Edits to a minibinder against a Steroidobacter agaridevorans protein

The target was the colicin D immunity protein domain-containing protein of Steroidobacter agaridevorans.

Target sequence: MCGDDLKELLESMRGFVDGRLPAEEFADRYQVLWKRLRDSRSMESLNPYLQRAIDVVFTAIDDADSPIHGRSLNSCEAQLRHDVSVVLSVIDGVEPDQSRM

Starting binder sequence: MMTEEEVKKEFIKEARREIKRIPREEDRPEVYRILLKLVREFAKKYGVPEKELLFIMLELMDEYFKNR

Backbone model:
Amino acid sequence: MCGDDLKELLESMRGFVDGRLPAEEFADRYQVLWKRLRDSRSMESLNPYLQRAIDVVFTAIDDADSPIHGRSLNSCEAQLRHDVSVVLSVIDGVEPDQSRM
Amino acid sequence: MMTEEEVKKEFIKEARREIKRIPREEDRPEVYRILLKLVREFAKKYGVPEKELLFIMLELMDEYFKNR
Repeated sequence: MCGDDLKELLESMRGFVDGRLPAEEFADRYQVLWKRLRDSRSMESLNPYLQRAIDVVFTAIDDADSPIHGRSLNSCEAQLRHDVSVVLSVIDGVEPDQSRM
Repeated sequence: MMTEEEVKKEFIKEARREIKRIPREEDRPEVYRILLKLVREFAKKYGVPEKELLFIMLELMDEYFKNR
């Protein structure tokens, strides 16, 4: 069950990058799943680079949705999608798969 | 014209400088924000893939938190 939250979190990132999820729905889903992982203590058992990558996305979402600074998910959507796509490519590169030469 | 390896060395130098300027515990999200911006700036300026600079950023962040 805890592994399902990580899987859903990564799926939400992919859906957002592919244009299947709007930014607001992605942000809401991501923040719920991220907090579940943190609160269940499952995050501590993750690959350290995966932990940092997930934190980067959470921070990017929080920074994009900052009404005090005049930013909104809608106005920052293109930049956020790009940042998430870069993080996904790094996550894919960290997977333990020796066939990637 | 800098090689990709020379760009990475310069990125590490700048990233470490930025990390040292920020208080370690209260401004942790600020460190992420600044380094993400640096990744984008270096990739755009020198044409190095963002994913390679982001990986380096994650390594530096891991070092930073281990040495607190």

All structures and binding effects described here were computed, not measured.

Trial 1. Following R33→W + E59→Y, the binder was predicted to bind about as strongly as the starting design, which remained the reference. On binder helix 2, W33 still lay against target D63 but gave up the arginine's salt bridge. On helix 3, Y59 packed against target Y49, as the glutamate had, and binder P29 gained contact with target T59. The salt bridge may have been dispensable, unless other changes offset its loss.

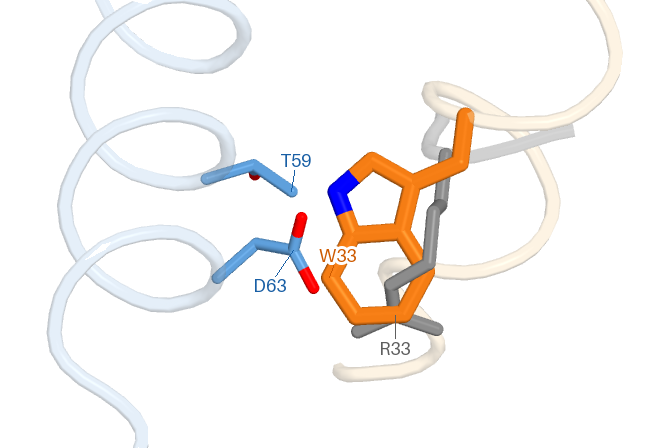
The R33→W edit is shown near target T59 and D63, with the old side chain gray, the new one orange and target residues blue. In every panel, a dashed line is a polar contact in that particular model; the text follows the consensus of the predictions, so the two can differ.

Trial 2. Introduced into the reference, P29→E produced a predicted loss in binding and was dropped. The helix 2 proline had only grazed target T59, and the variant could not be placed on the target with confidence. A carboxylate here would sit near target D62 and D63, so charge repulsion is a plausible cause.

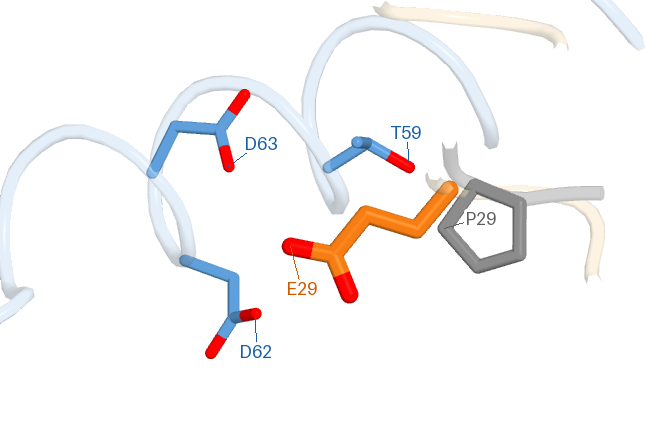
The P29→E edit is shown with target T59, D62 and D63.

Trial 3. Predicted binding by the R33→V + L36→F variant surpassed that of the reference, and both edits were carried forward. V33 kept contact with target D63 without a salt bridge. In helix 2, L36 had reached only target V56, whereas F36 also reached D83 and V87. The larger ring probably filled the space between the target's valines better, although its effect was not separated from that of V33.

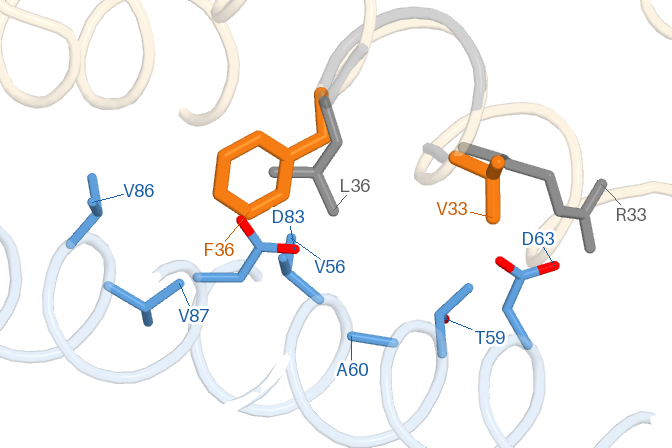
The R33→V + L36→F edits are shown with target V56, D63, D83 and V87.

Trial 4. The R28→W + F36→W variant was expected to associate with the target about as readily as the reference, which stayed in place. Binder R28, on helix 2, had made no consistent contact, while W28 lay against target W34 and D55. W36 kept target D83 but exchanged V56 and V87 for V86. The bulkier side chains seem to have rearranged the packing without improving it overall.

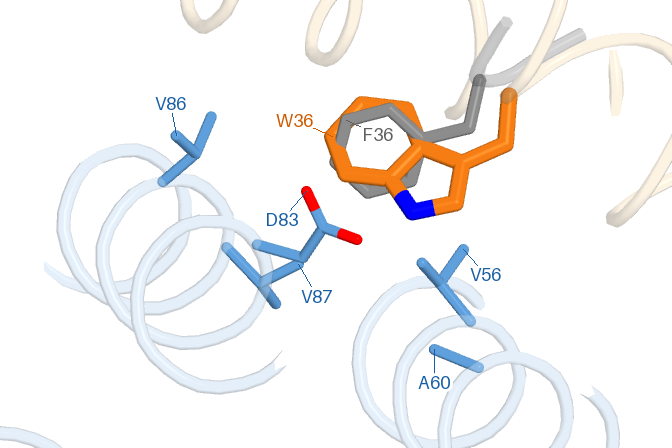
The F36→W edit is shown with target V56, D83, V86 and V87.

Trial 5. The edits E50→D + E59→D were computed to destabilize binding and were not kept. Both shortened an acidic side chain on helix 3. D50 still hydrogen-bonded to target H82 and touched V86, but no longer packed against the histidine. D59 retained both the hydrogen bond and the packing with target Y49, while binder F65 lost contact with target R52. With the hydrogen bonds intact, reduced packing may explain the decline.

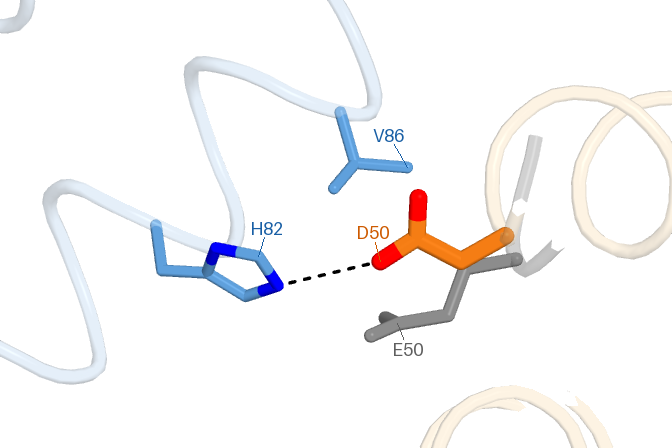
The E50→D edit is shown with target H82 and V86.

Trial 6. Following F36→Y + L54→I, the binder was predicted to bind far more weakly, and the pair was discarded. F36 had lain against target V56, D83 and V87, and L54, on helix 3, against V86, V87 and V90. The variant had no reliable bound arrangement to compare. A hydroxyl buried among valines or a branch close to the helix backbone could each have spoiled the fit.

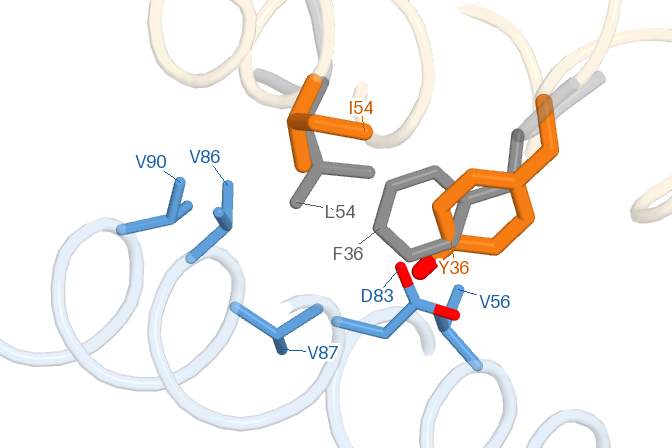
The F36→Y + L54→I edits are shown with target V56, D83, V86, V87 and V90.

Trial 7. On its own, M61→V produced a predicted gain in binding, and this variant became the reference. Methionine and valine at this helix 3 position both made only glancing contact with target R52. The gain belonged to this edit, but the contacts did not explain it.

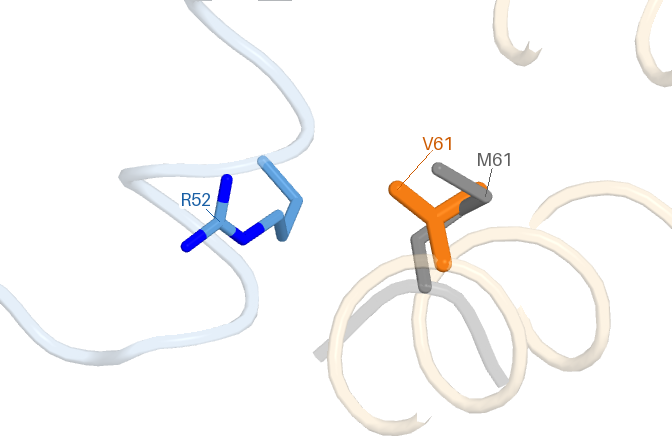
The M61→V edit is shown with target R52.

Trial 8. Predicted binding by the L54→F + F55→Y variant trailed that of the reference by a wide margin, and neither edit was kept. F54 held target V87 and V90 but traded V86 for V56. Y55 packed on target Y49 and V90, like the phenylalanine, and added a hydrogen bond to the V90 backbone. On helix 2, binder F36 picked up target V86, while Y32 lost its hydrogen bonds to target R52 and D55. The added bulk may have shifted the binder enough to disturb both helices.

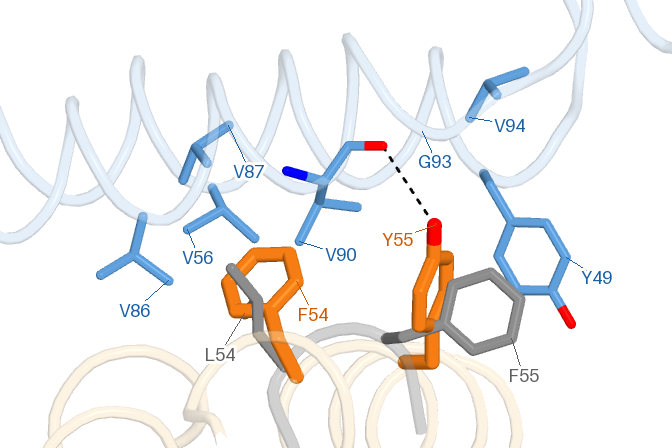
The L54→F + F55→Y edits are shown with target Y49, V56, V86, V87 and V90.

Trial 9. The K51→I variant was expected to associate far less readily than the reference and was set aside. The helix 3 lysine had only brushed target V86, S89 and V90, whereas isoleucine packed against S89 and V90. Closer contact therefore brought no benefit, and the contacts did not account for the loss. Lysine's charge, flexibility or preference for helices may have mattered at this edge of the interface.

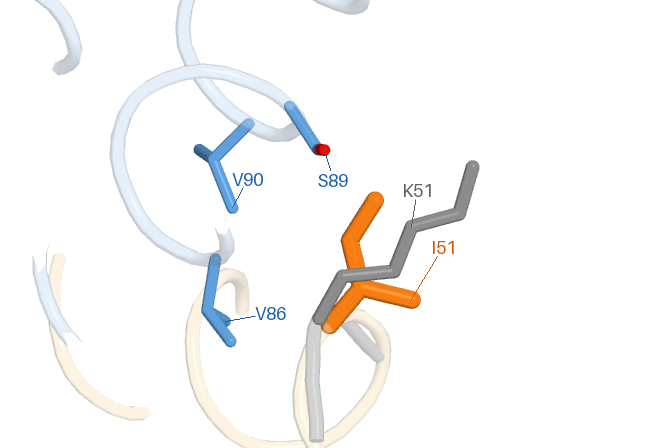
The K51→I edit is shown with target V86, S89 and V90.

Trial 10. The edit Y32→H was computed to be strongly destabilizing for binding and was dropped. From helix 2, the tyrosine had hydrogen-bonded to target R52 and D55 while packing against D55, V56 and T59. Histidine kept the V56 and T59 packing and hydrogen-bonded to T59, but lost R52 and D55. The shorter side chain apparently could not cover the valine and threonine while also reaching that charged pair.

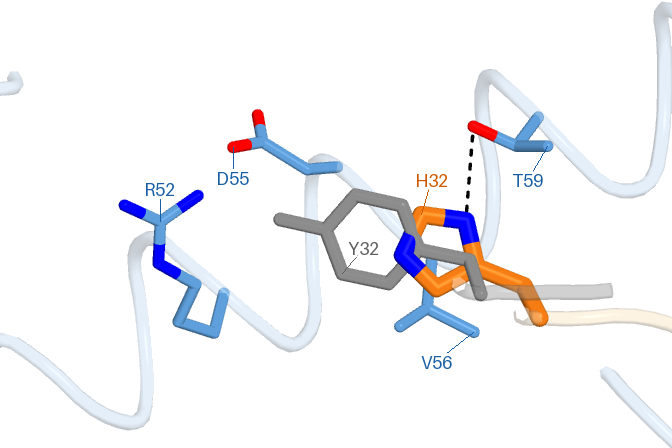
The Y32→H edit is shown with target R52, D55, V56 and T59.

Trial 11. Following V33→A + K51→N, the binder was predicted to bind far more weakly, so the reference was unchanged. A33 had only marginal contact with target D63, and N51 packed against target S89. Binder Y32 also lost its hydrogen bond to target R52, and binder F36 its contact with target V87. Either edit could have been responsible, though trial 9 made the loss of the lysine a reasonable suspect.

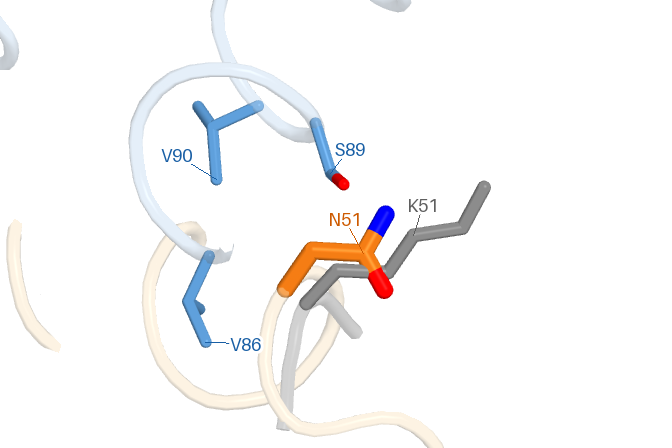
The K51→N edit is shown with target V86, S89 and V90.

Trial 12. Introduced into the reference, Y32→T + F36→M produced a predicted loss in binding, and both were discarded. T32 touched only target V56, giving up the hydrogen bonds to R52 and D55 and the packing on D55 and T59. M36 kept target V56 and D83 but lost V87. Binder R40 gained contact with target Q79, which apparently could not make up for removing both aromatic rings from helix 2.

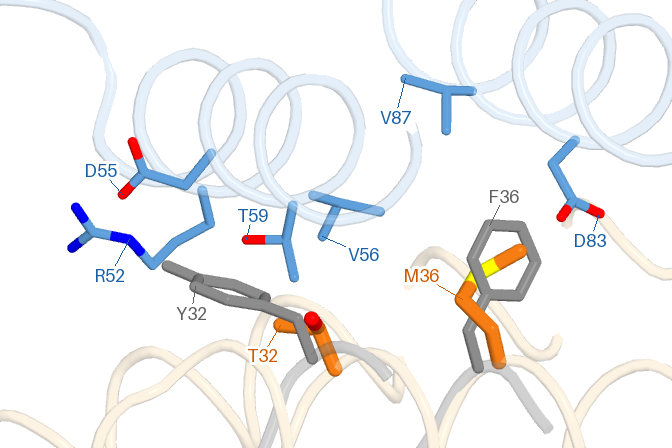
The Y32→T + F36→M edits are shown with target R52, D55, V56, T59, D83 and V87.

Trial 13. Predicted binding by the F55→L variant resembled that of the reference, and phenylalanine was retained. Leucine still packed against target Y49 but no longer reached V90. This suggested that the position did not need an aromatic ring, and that its contact with V90 added little.

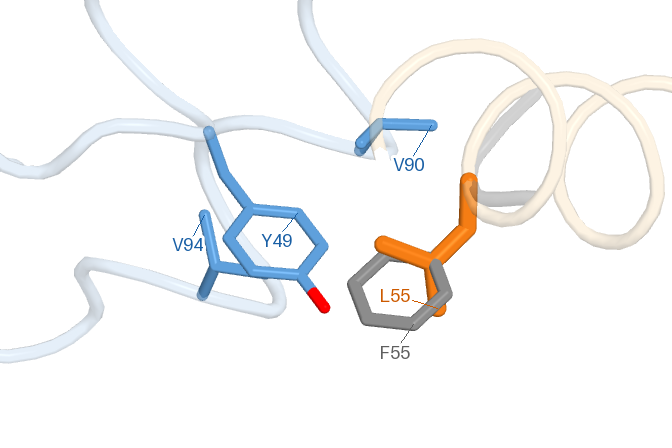
The F55→L edit is shown with target Y49, V90 and V94.

Trial 14. The P29→L + R40→K variant was expected to associate more readily than the reference and replaced it. Where proline had skimmed target T59, L29 packed against both F58 and T59. K40, further along helix 2, preserved the salt bridge to target D83. Binder Y32 gained packing on target R52, while binder V33 and F36 lost target D63 and V87, respectively. The new hydrophobic contact at position 29 is the likelier source of the gain, but neither edit was tried alone.

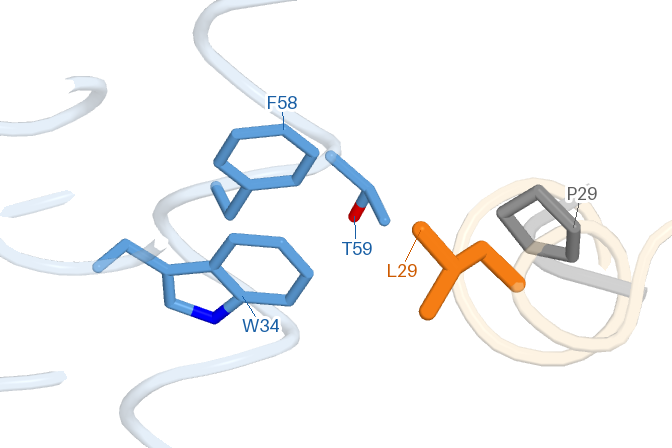
The P29→L edit is shown with target W34, F58 and T59.

Trial 15. The edits F36→L + K51→V were computed to destabilize binding severely and were not kept. F36 had packed against target V56 and D83, and K51 had lightly touched V86, S89 and V90. No dependable complex was modelled for the variant. Because the starting design had accommodated L36, and K51→I had been costly alone, the lysine's replacement probably contributed.

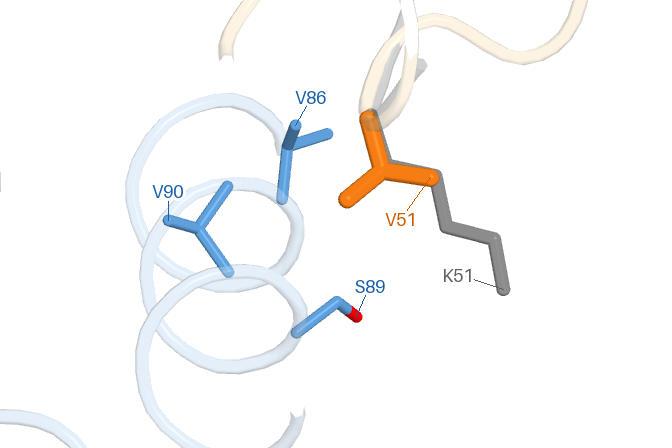
The K51→V edit is shown with target V86, S89 and V90.

Trial 16. Following F65→E, the binder was predicted to bind more strongly, and the edit was carried forward. Near the end of helix 3, phenylalanine had simply packed against target R52. Glutamate kept that contact and added a salt bridge, although it also lay near target D55. Binder R28 now formed a salt bridge with D55 while approaching the like-charged R52. Pairing with both of these target charges seems to have outweighed the repulsions.

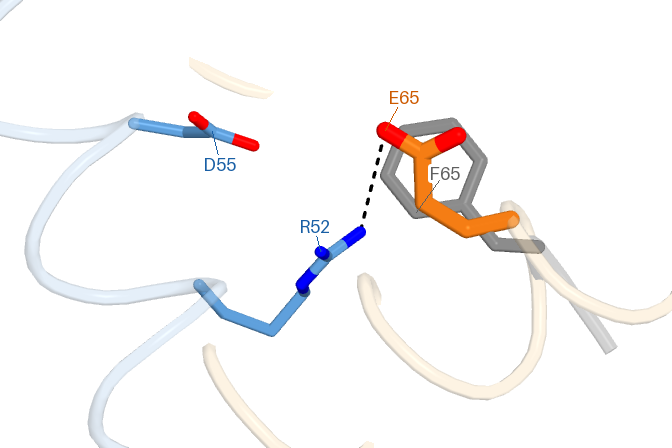
The F65→E edit is shown with target R52 and D55.

Trial 17. Introduced into the reference, Y32→V + L54→V produced a predicted loss in binding and was dropped. V32 still packed on target D55, V56 and T59, but could not hydrogen-bond and lost R52. V54 kept target V90 but lost V86 and V87. Binder V33 and V61 gained packing on target T59 and R52, respectively, while binder E65 lost its packing on R52. Both new valines were probably too short for their sites.

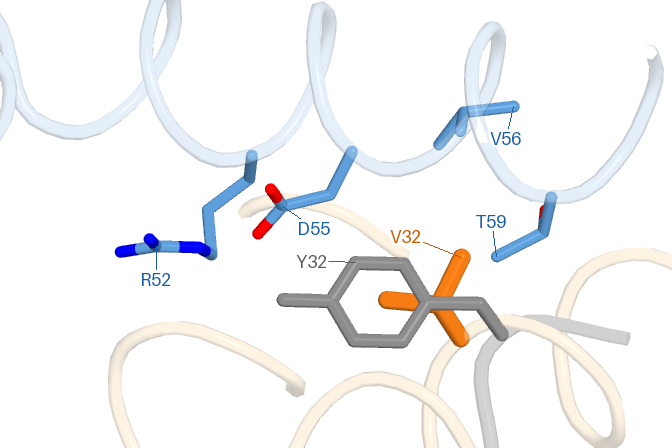
The Y32→V edit is shown with target R52, D55, V56 and T59.

The best design was that of trial 16, carrying P29→L + R33→V + L36→F + R40→K + M61→V + F65→E. Its interface was modelled with confidence, and it was predicted to bind far better than the starting design.

Final binder sequence: MMTEEEVKKEFIKEARREIKRIPREEDRLEVYVILFKLVKEFAKKYGVPEKELLFIMLELVDEYEKNR

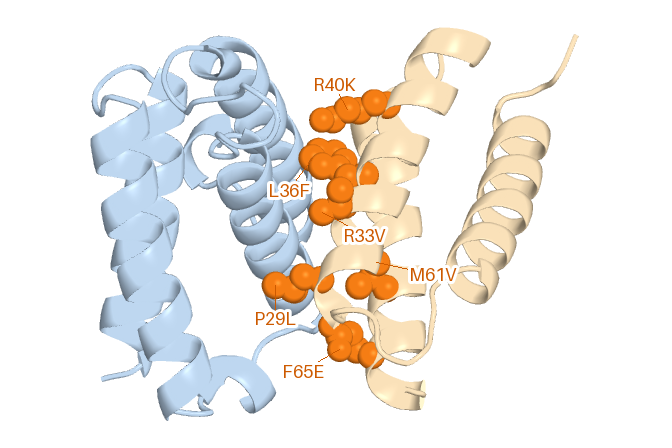
The final complex is shown with the target pale blue, the binder pale orange and the side chains that differ from the start as orange spheres.

The predictions favor a binder that covers this target's hydrophobic patches and pairs with the charges beside them. On binder helix 2, they favor tyrosine at 32, hydrogen-bonded to target R52 and D55 and resting on V56 and T59. They also favor phenylalanine at 36 against target V56 and D83, leucine at 29 against F58 and T59, and a basic residue at 40 facing D83, though these rest on paired edits. A salt bridge to target D63 appeared unnecessary.

On helix 3, the predictions favor leucine at 54 against target V86, V87 and V90, phenylalanine or leucine at 55 against Y49, and glutamate at 65 paired with R52. Glutamates at 50 and 59, facing target H82 and Y49, fared better than a pair of aspartates. L58 lay against target Y49, R52 and A53 but was never varied. Lysine at 51 and valine at 61 were preferred despite little direct contact.

The predictions argue against an acid at 29, a shorter side chain at 32, and replacing K51. Every variant that changed L54 also did worse, though always alongside another edit.